Client: How does an antibody grip a site where exposed strand backbone and charged side chains lie among greasy ones? My target is a CARDB domain-containing protein from Streptomyces carminius, possibly just one domain of it.

Target: MWVSVEVTNQGGESASYEIEIRVTGPEGFNATVRATTNVLAPGEQASQAHTAMDMSGAPVPERAEVSIVSVTRAPS

Starting Fv: VH: EVQLVQSGPEVKKPGASIKVSCRASGYTSKFAIVTWVRQAPGQGLEWMGWIDTYDGKANSAQKFQGRVTMTTDTSTSTAYMEVRSLRSDDTAVYYCARLDQIVDPDTNPDYWGQGTLVTVSS VL: DIVMTQSPLSLPVTLGQPASISCRSSRGLPETNGYIGLNWFQQRPGQSPRRLIHNVSNRDSGVPDRFSGSGSRTDFTLKISRVEAEDVGVYYCMQMQHFPPTFGQGTKVEIK

Folding the sequences together gives this model.
Amino acid sequence: MWVSVEVTNQGGESASYEIEIRVTGPEGFNATVRATTNVLAPGEQASQAHTAMDMSGAPVPERAEVSIVSVTRAPS
Amino acid sequence: EVQLVQSGPEVKKPGASIKVSCRASGYTSKFAIVTWVRQAPGQGLEWMGWIDTYDGKANSAQKFQGRVTMTTDTSTSTAYMEVRSLRSDDTAVYYCARLDQIVDPDTNPDYWGQGTLVTVSS
Amino acid sequence: DIVMTQSPLSLPVTLGQPASISCRSSRGLPETNGYIGLNWFQQRPGQSPRRLIHNVSNRDSGVPDRFSGSGSRTDFTLKISRVEAEDVGVYYCMQMQHFPPTFGQGTKVEIK
């Protein structure tokens, strides 16, 4: 399953970002995606796509819920 | 750049075990799914299993369950895949790969180790 | 497990001519939130595999635009619009929509 992530550095300093994303569905589908960006200048945006797979092997649903678990910003 | 460097080729007898290592170098290996794929001589690719290097959770195709153990050592950025009770039909090149991340437009491409030839012969 | 069936298994092609590789899954690969986990890989002689296409039709970074993917449900296709010498190798489809991920048998592309 594919998860698209867009990150914009809205701060005044260059920074990199780590985003933890949870993907859930019926029949126990549960996947974690951890996206890390390069250093972004103020106002710069990164776009990424990740494959989310349930490590336990639960069936991939027709519809999945995608939620952000955390965002960690590392100024540089 | 990210590189996956695997341990060297090995020759084993039936019934033995093999542990193949896959060391990540470069700047982002901590948060990845490492996939193990094998290829028998002259044959196609066969998916074996995968491990999340962040939390150590792993799973494998049914035919390998019970014989294959996947582990990780985050202090050395190394994933391991062990096959026990080797048979002659386990002769193959074993690859590690990072296939789960697709980044657009500055994608991190898929990364593959160089392969580890394991020969099982009596 | 889902069986991925490729055809042809051997594909001799004249330089500069198009090539087309079919991949059929034994079960439908349902779209989840706009995604179908159907990928294409290239393995050049003596090399590790390399992903060309993800999500049926999306080229990975650095993949020439002569490669294109299409399809849905059970039927998928990889096309090379004009085969070049460096395109010699074996091409695999792979589904990762259902556990476990599975590869097709491979299609060997050769220049004749």

Consultant: It has to satisfy the polar groups while covering the nonpolar ones. All structures and binding outcomes here are computed predictions, not assay measurements. Numbering is sequential along each chain, and each mutant is compared with the template, the best design so far.

Client: What happens with heavy-chain Phe31Met and light-chain Phe99Tyr?

Consultant: They are expected to reduce affinity. Heavy-chain Phe31 rests against target Glu18 and Arg34, whereas methionine finds no stable contact. Light-chain Tyr99 still meets target Gly57, so the lost heavy-chain ring is the likelier cause.

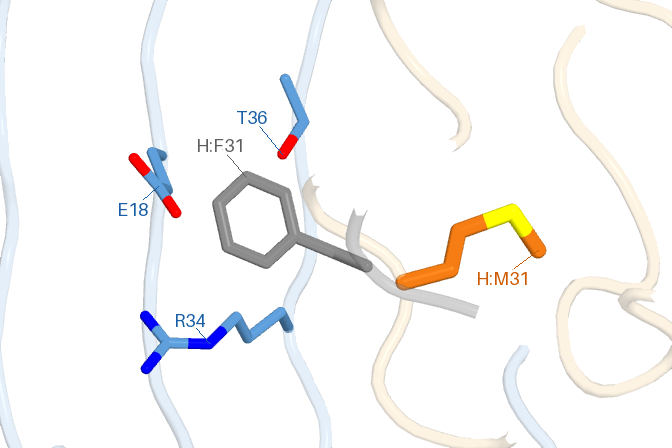
Heavy-chain Phe31Met near target Glu18, Arg34 and Thr36, with the old side chain gray, the new one orange and the target blue. These views use one predicted model apiece and draw its polar contacts as dashes; the discussion ignores those that don't recur across predictions.

Client: And heavy-chain Phe31Leu with Val103Thr?

Consultant: Predicted affinity is essentially unchanged, so the template stays. Leucine also loses target Glu18 and Arg34, but threonine hydrogen-bonds to the backbone of target Ala49, which valine only grazed. Gain and loss may cancel.

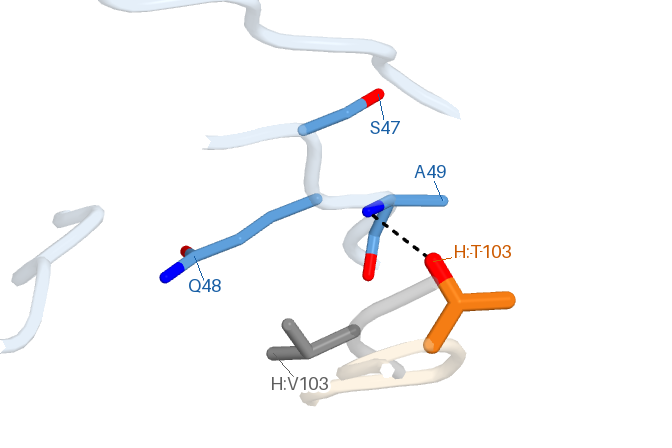
Heavy-chain Val103Thr beside target Ser47, Gln48 and Ala49.

Client: Heavy-chain Trp50Asp with light-chain Asn55Tyr?

Consultant: Expect a sharp reduction in affinity. Heavy-chain Trp50 covered target Met53 and Met55, and light-chain Asn55 touched target Trp2. The mutant cannot be placed reliably, though a charge would plausibly be a poor partner for methionines.

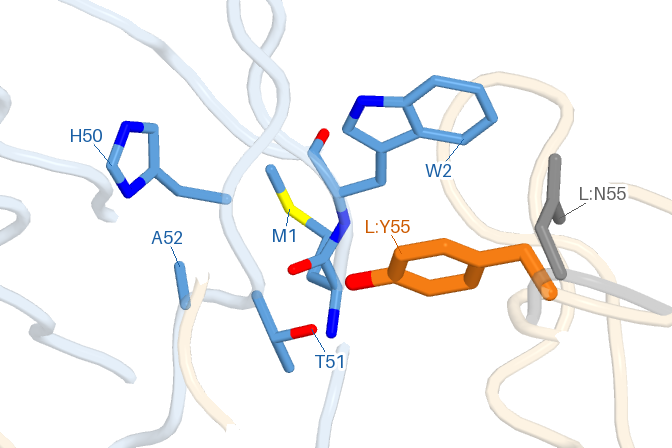
Light-chain Asn55Tyr, overlaid on the template's pose, near target Met1, Trp2 and His50.

Client: What about heavy-chain Val103Ile and Asp104Asn?

Consultant: This pair is expected to enhance affinity and becomes the template. Both old residues only brushed the target. Isoleucine now lies against target Ala49 with a backbone-to-backbone hydrogen bond, and asparagine meets target Gln48. Extra nonpolar bulk and one less charge may both help the loop settle against the strand.

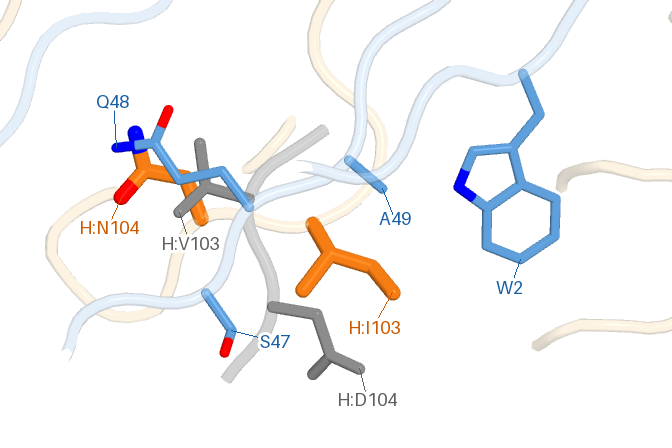
Heavy-chain Val103Ile and Asp104Asn by target Ser47, Gln48 and Ala49.

Client: Light-chain Thr32Asn and His98Glu?

Consultant: Predicted affinity falls steeply, and no dependable pose emerges. Threonine had nestled against target Met1, Val60 and Pro61, hydrogen-bonding to the proline's backbone, while histidine had no lasting contact. Either substitution could be responsible.

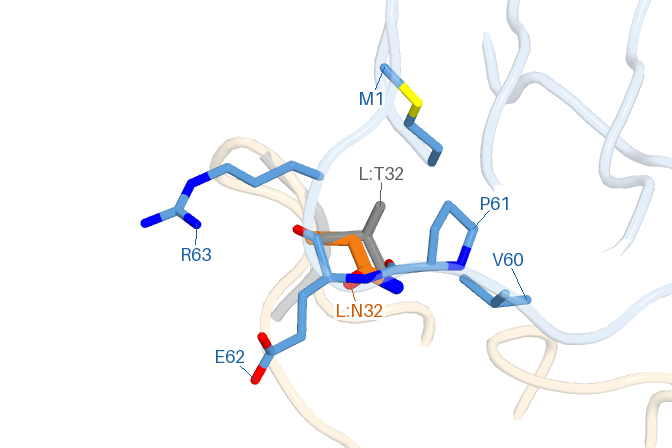
Light-chain Thr32Asn, overlaid on the template's pose, near target Met1, Val60 and Pro61.

Client: Heavy-chain Thr107Pro with light-chain Asn33Leu?

Consultant: These are expected to enhance affinity, and both carry forward. Light-chain residue 33 trades hydrogen bonds to the backbone of target Glu62 and Ala64 for packing against target Val23, Ala64 and Val66, a nonpolar patch that should suit leucine. Proline only skims target Gln48, where threonine had no stable contact. The pose also moves, and heavy-chain Lys30 gains a salt bridge to target Glu18, so the credit is hard to divide.

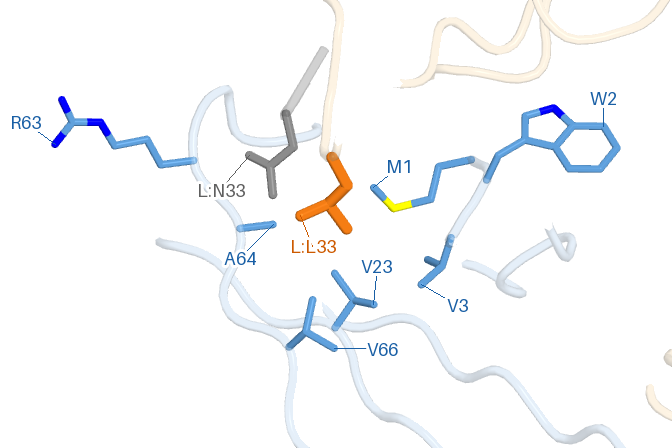
Light-chain Asn33Leu among target Val23, Ala64 and Val66.

Client: Heavy-chain Asp55Gln alone?

Consultant: It is expected to reduce affinity greatly. Glutamine hydrogen-bonds to target Arg34 but cannot replace aspartate's salt bridge, and heavy-chain Asp52 loses its own bridge to that arginine. The two aspartates seem to work together.

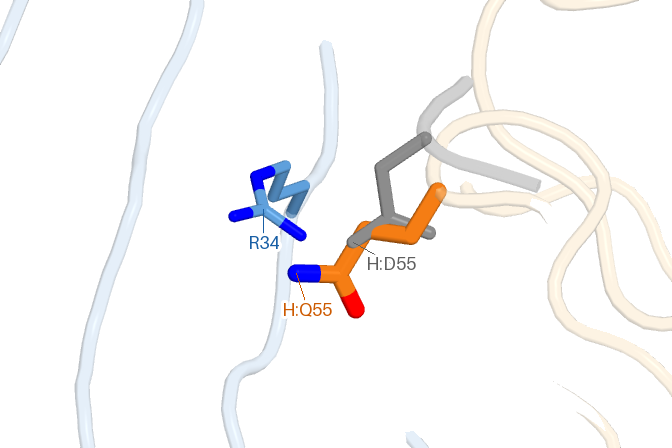
Heavy-chain Asp55Gln beside target Arg34.

Client: Heavy-chain Phe31Tyr plus Ile102Val?

Consultant: Affinity is expected to drop. Tyrosine keeps the ring's contacts with target Arg34, Ala35 and Thr36 and hydrogen-bonds to target Glu18, but heavy-chain Lys30 stops packing against that glutamate. Residue 102 stays marginal as either isoleucine or valine.

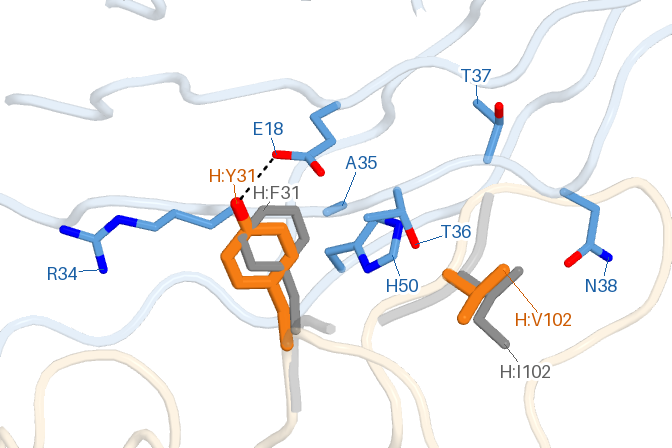
Heavy-chain Phe31Tyr and Ile102Val near target Glu18, Arg34, Thr36 and Asn38.

Client: Heavy-chain Pro107Tyr with light-chain Thr32Asn?

Consultant: The prediction is reduced affinity. Tyrosine, like proline, hardly reaches target Gln48. Asparagine gives up threonine's packing on target Met1 and Val60 and its bond to the Pro61 backbone. Threonine's combination of methyl and hydroxyl may be what fits there.

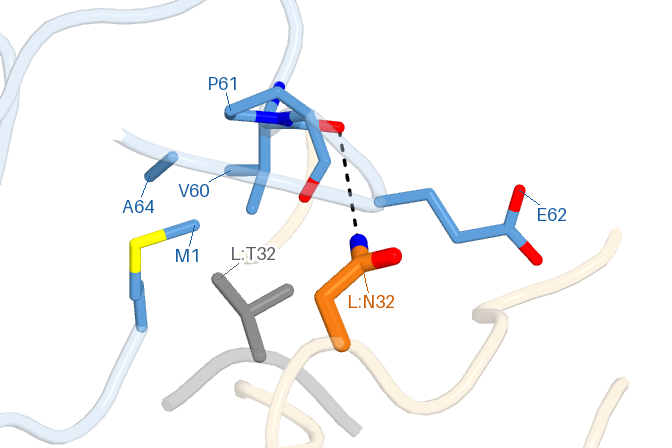
Light-chain Thr32Asn beside target Met1, Val60 and Pro61.

Client: Heavy-chain Asn104His and light-chain Phe99Trp?

Consultant: Together they are expected to reduce affinity. Histidine preserves the backbone hydrogen bond to target Gln48. Tryptophan moves from target Asp54 to Met53 and Gly57, while heavy-chain Ile33 loses target Met53, so the larger ring may crowd its neighbours.

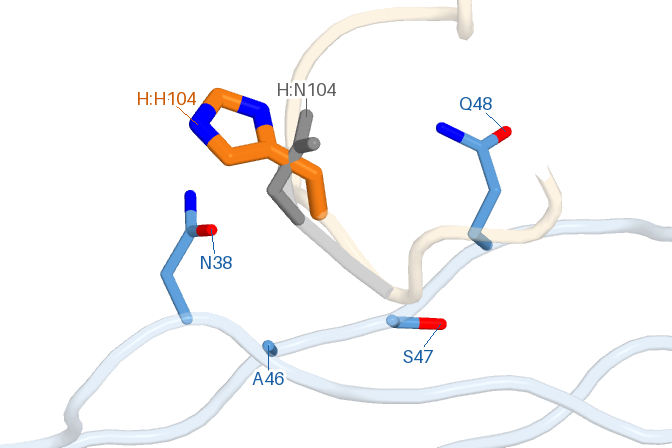
Heavy-chain Asn104His near target Ser47 and Gln48.

Client: Heavy-chain Asp52Phe and Ile102His?

Consultant: A large reduction in affinity is expected. Histidine adds hydrogen bonds to target Thr36 and Asn38, which isoleucine scarcely touched. Phenylalanine keeps target Met53, but the salt bridges from heavy-chain positions 52 and 55 to target Arg34 both vanish, probably outweighing that gain.

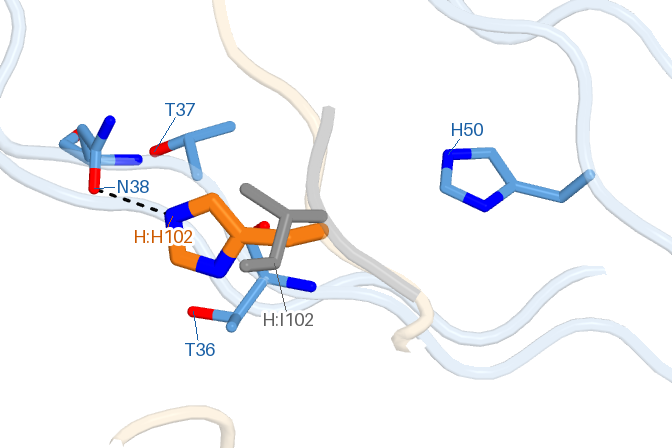
Heavy-chain Ile102His by target Thr36, Thr37 and Asn38.

Client: Heavy-chain Phe31Leu by itself?

Consultant: On this template it is expected to reduce affinity severely. The ring's contacts with target Glu18, Arg34, Ala35 and Thr36 disappear, and the pose shifts. A flat aromatic face apparently matters. The earlier leucine mutant may have been cushioned by its second substitution or its different template.

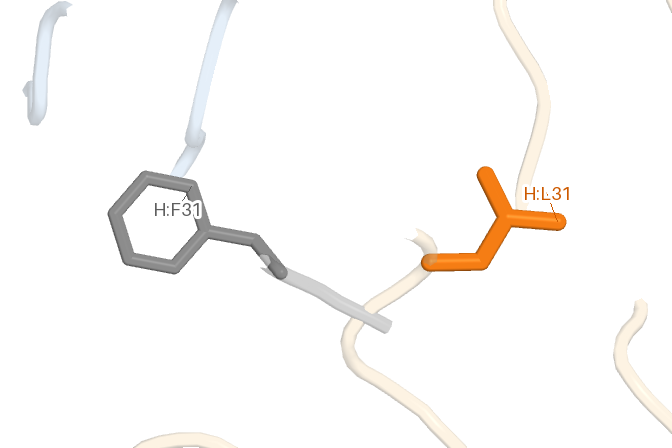
Heavy-chain Phe31Leu, with the old binder overlaid on the new pose and no target residue near enough to draw.

Client: Heavy-chain Asn59Trp?

Consultant: Predicted affinity is greatly reduced. Both residues touch target Met55, but heavy-chain Ile33 and Asp52 now lose target Met53. The extra bulk may disturb the packing nearby.

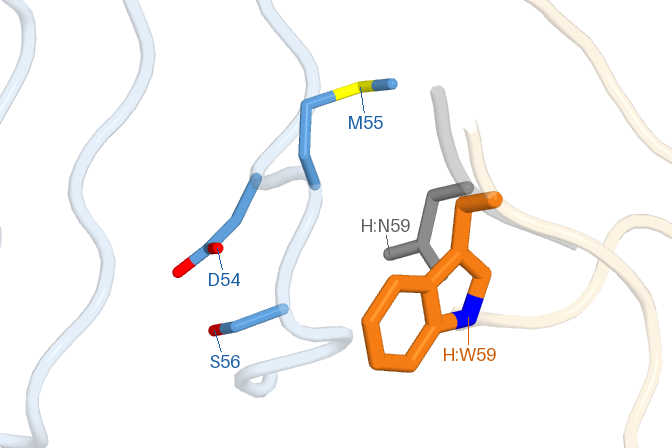
Heavy-chain Asn59Trp near target Asp54, Met55 and Ser56.

Client: Heavy-chain Pro107Thr with light-chain Glu31Lys?

Consultant: This mutant is expected to reduce affinity. Faint contacts with target Gln48 and Glu62, respectively, disappear. The pose changes too, breaking the bridge between heavy-chain Lys30 and target Glu18, which suggests an indirect effect, perhaps through loop shape.

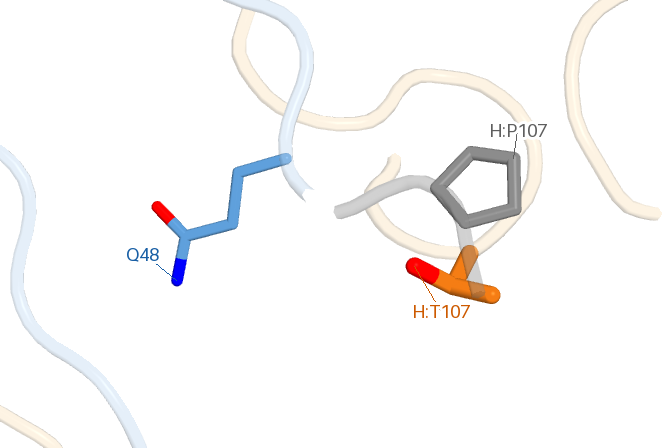
Heavy-chain Pro107Thr near target Gln48.

Client: Heavy-chain Phe31Tyr on its own?

Consultant: That alone is expected to reduce affinity. Its hydroxyl again bonds to target Glu18, while heavy-chain Lys30 loses its packing there and heavy-chain Ile33 loses target Thr51. The new hydrogen bond seems not to repay the rearrangement.

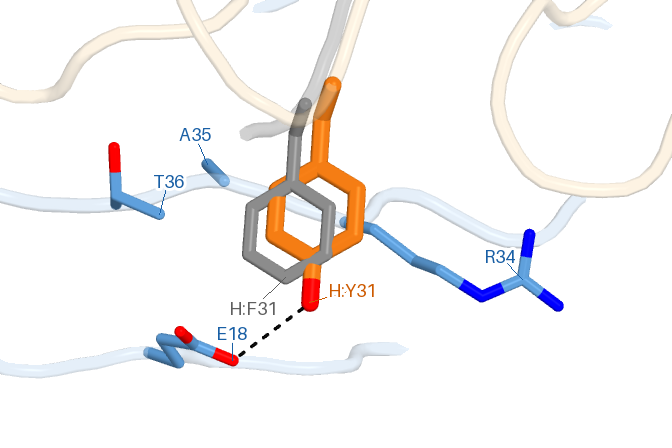
Heavy-chain Phe31Tyr against target Glu18, Arg34, Ala35 and Thr36.

Client: And heavy-chain Phe31Tyr with Asp55Glu?

Consultant: Here affinity is expected to fall sharply. Tyrosine still bonds to target Glu18, and glutamate retains the salt bridge to target Arg34, but heavy-chain Ile33 and Trp50 lose target Thr51. Since tyrosine alone costs less, side-chain length at heavy-chain 55 probably matters as well as charge.

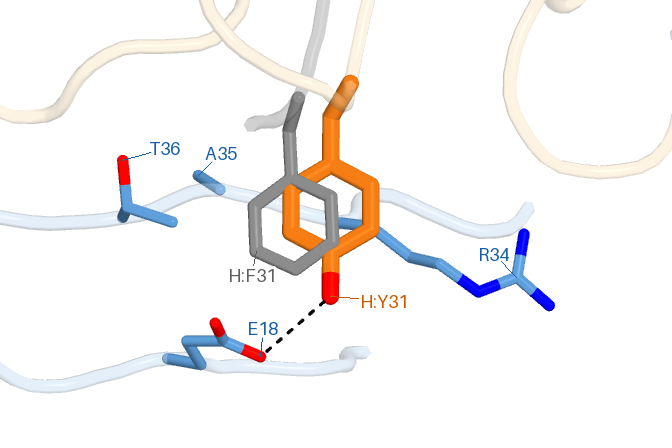
Heavy-chain Phe31Tyr near target Glu18, Arg34, Ala35 and Thr36.

Client: Light-chain Met96Asn?

Consultant: It is expected to enhance affinity and joins the template. Asparagine keeps the backbone hydrogen bond to target Met1 but gives up methionine's packing on target Trp2 and Thr51. Light-chain Asn39 and Arg51 now engage that tryptophan, Asn39 with a hydrogen bond, so the smaller residue may make room for a better fit.

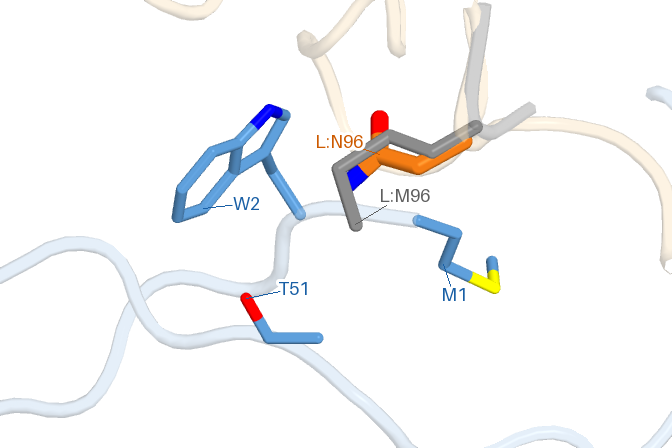
Light-chain Met96Asn by target Met1, Trp2 and Thr51.

Client: Heavy-chain Asn104Asp with Asp110Leu?

Consultant: They are expected to reduce affinity substantially. Residue 104 keeps its backbone bond to target Gln48, and residue 110 stays off the target either way, so their own contacts do not explain it. Elsewhere, heavy-chain Gln101 loses its hydrogen bond to target His50.

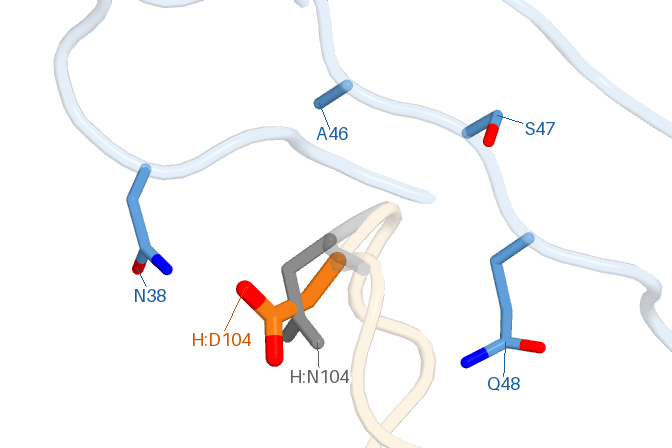
Heavy-chain Asn104Asp near target Ser47 and Gln48.

Client: Which design comes out best overall?

Consultant: The one carrying heavy-chain Val103Ile, Asp104Asn and Thr107Pro with light-chain Asn33Leu and Met96Asn. It is expected to enhance affinity greatly over the start, and its interface is modelled with confidence.

Final Fv: VH: EVQLVQSGPEVKKPGASIKVSCRASGYTSKFAIVTWVRQAPGQGLEWMGWIDTYDGKANSAQKFQGRVTMTTDTSTSTAYMEVRSLRSDDTAVYYCARLDQIINPDPNPDYWGQGTLVTVSS VL: DIVMTQSPLSLPVTLGQPASISCRSSRGLPETLGYIGLNWFQQRPGQSPRRLIHNVSNRDSGVPDRFSGSGSRTDFTLKISRVEAEDVGVYYCMQNQHFPPTFGQGTKVEIK

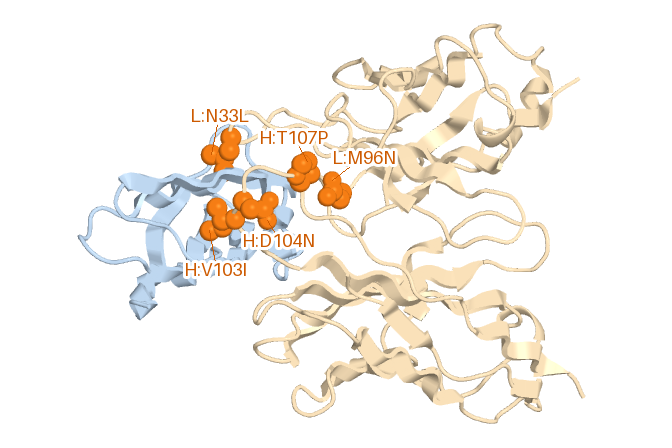
The final complex, with the target pale blue, the binder pale orange and the changed side chains as orange spheres.

Client: So what does this target want from a binder?

Consultant: On the heavy chain, the predictions favor phenylalanine at 31, short acidic residues at 52 and 55 for target Arg34, and Lys30 opposite target Glu18. Heavy-chain Ile33 and Trp50 cover target Thr51 and Met53. Heavy-chain Ile103 ends up packed among target Val5, Ile19 and His50, while the backbone of heavy-chain 104 to 106 bonds to target Gln48.

On the light chain, they favor threonine at 32, leucine at 33 for the patch around target Val23 and Val66, and a compact asparagine at 96 beside target Trp2.

They disfavor replacing the ring at heavy-chain 31 or giving it a hydroxyl, neutralizing or lengthening the acids facing target Arg34, and putting a bulky ring at heavy-chain 59.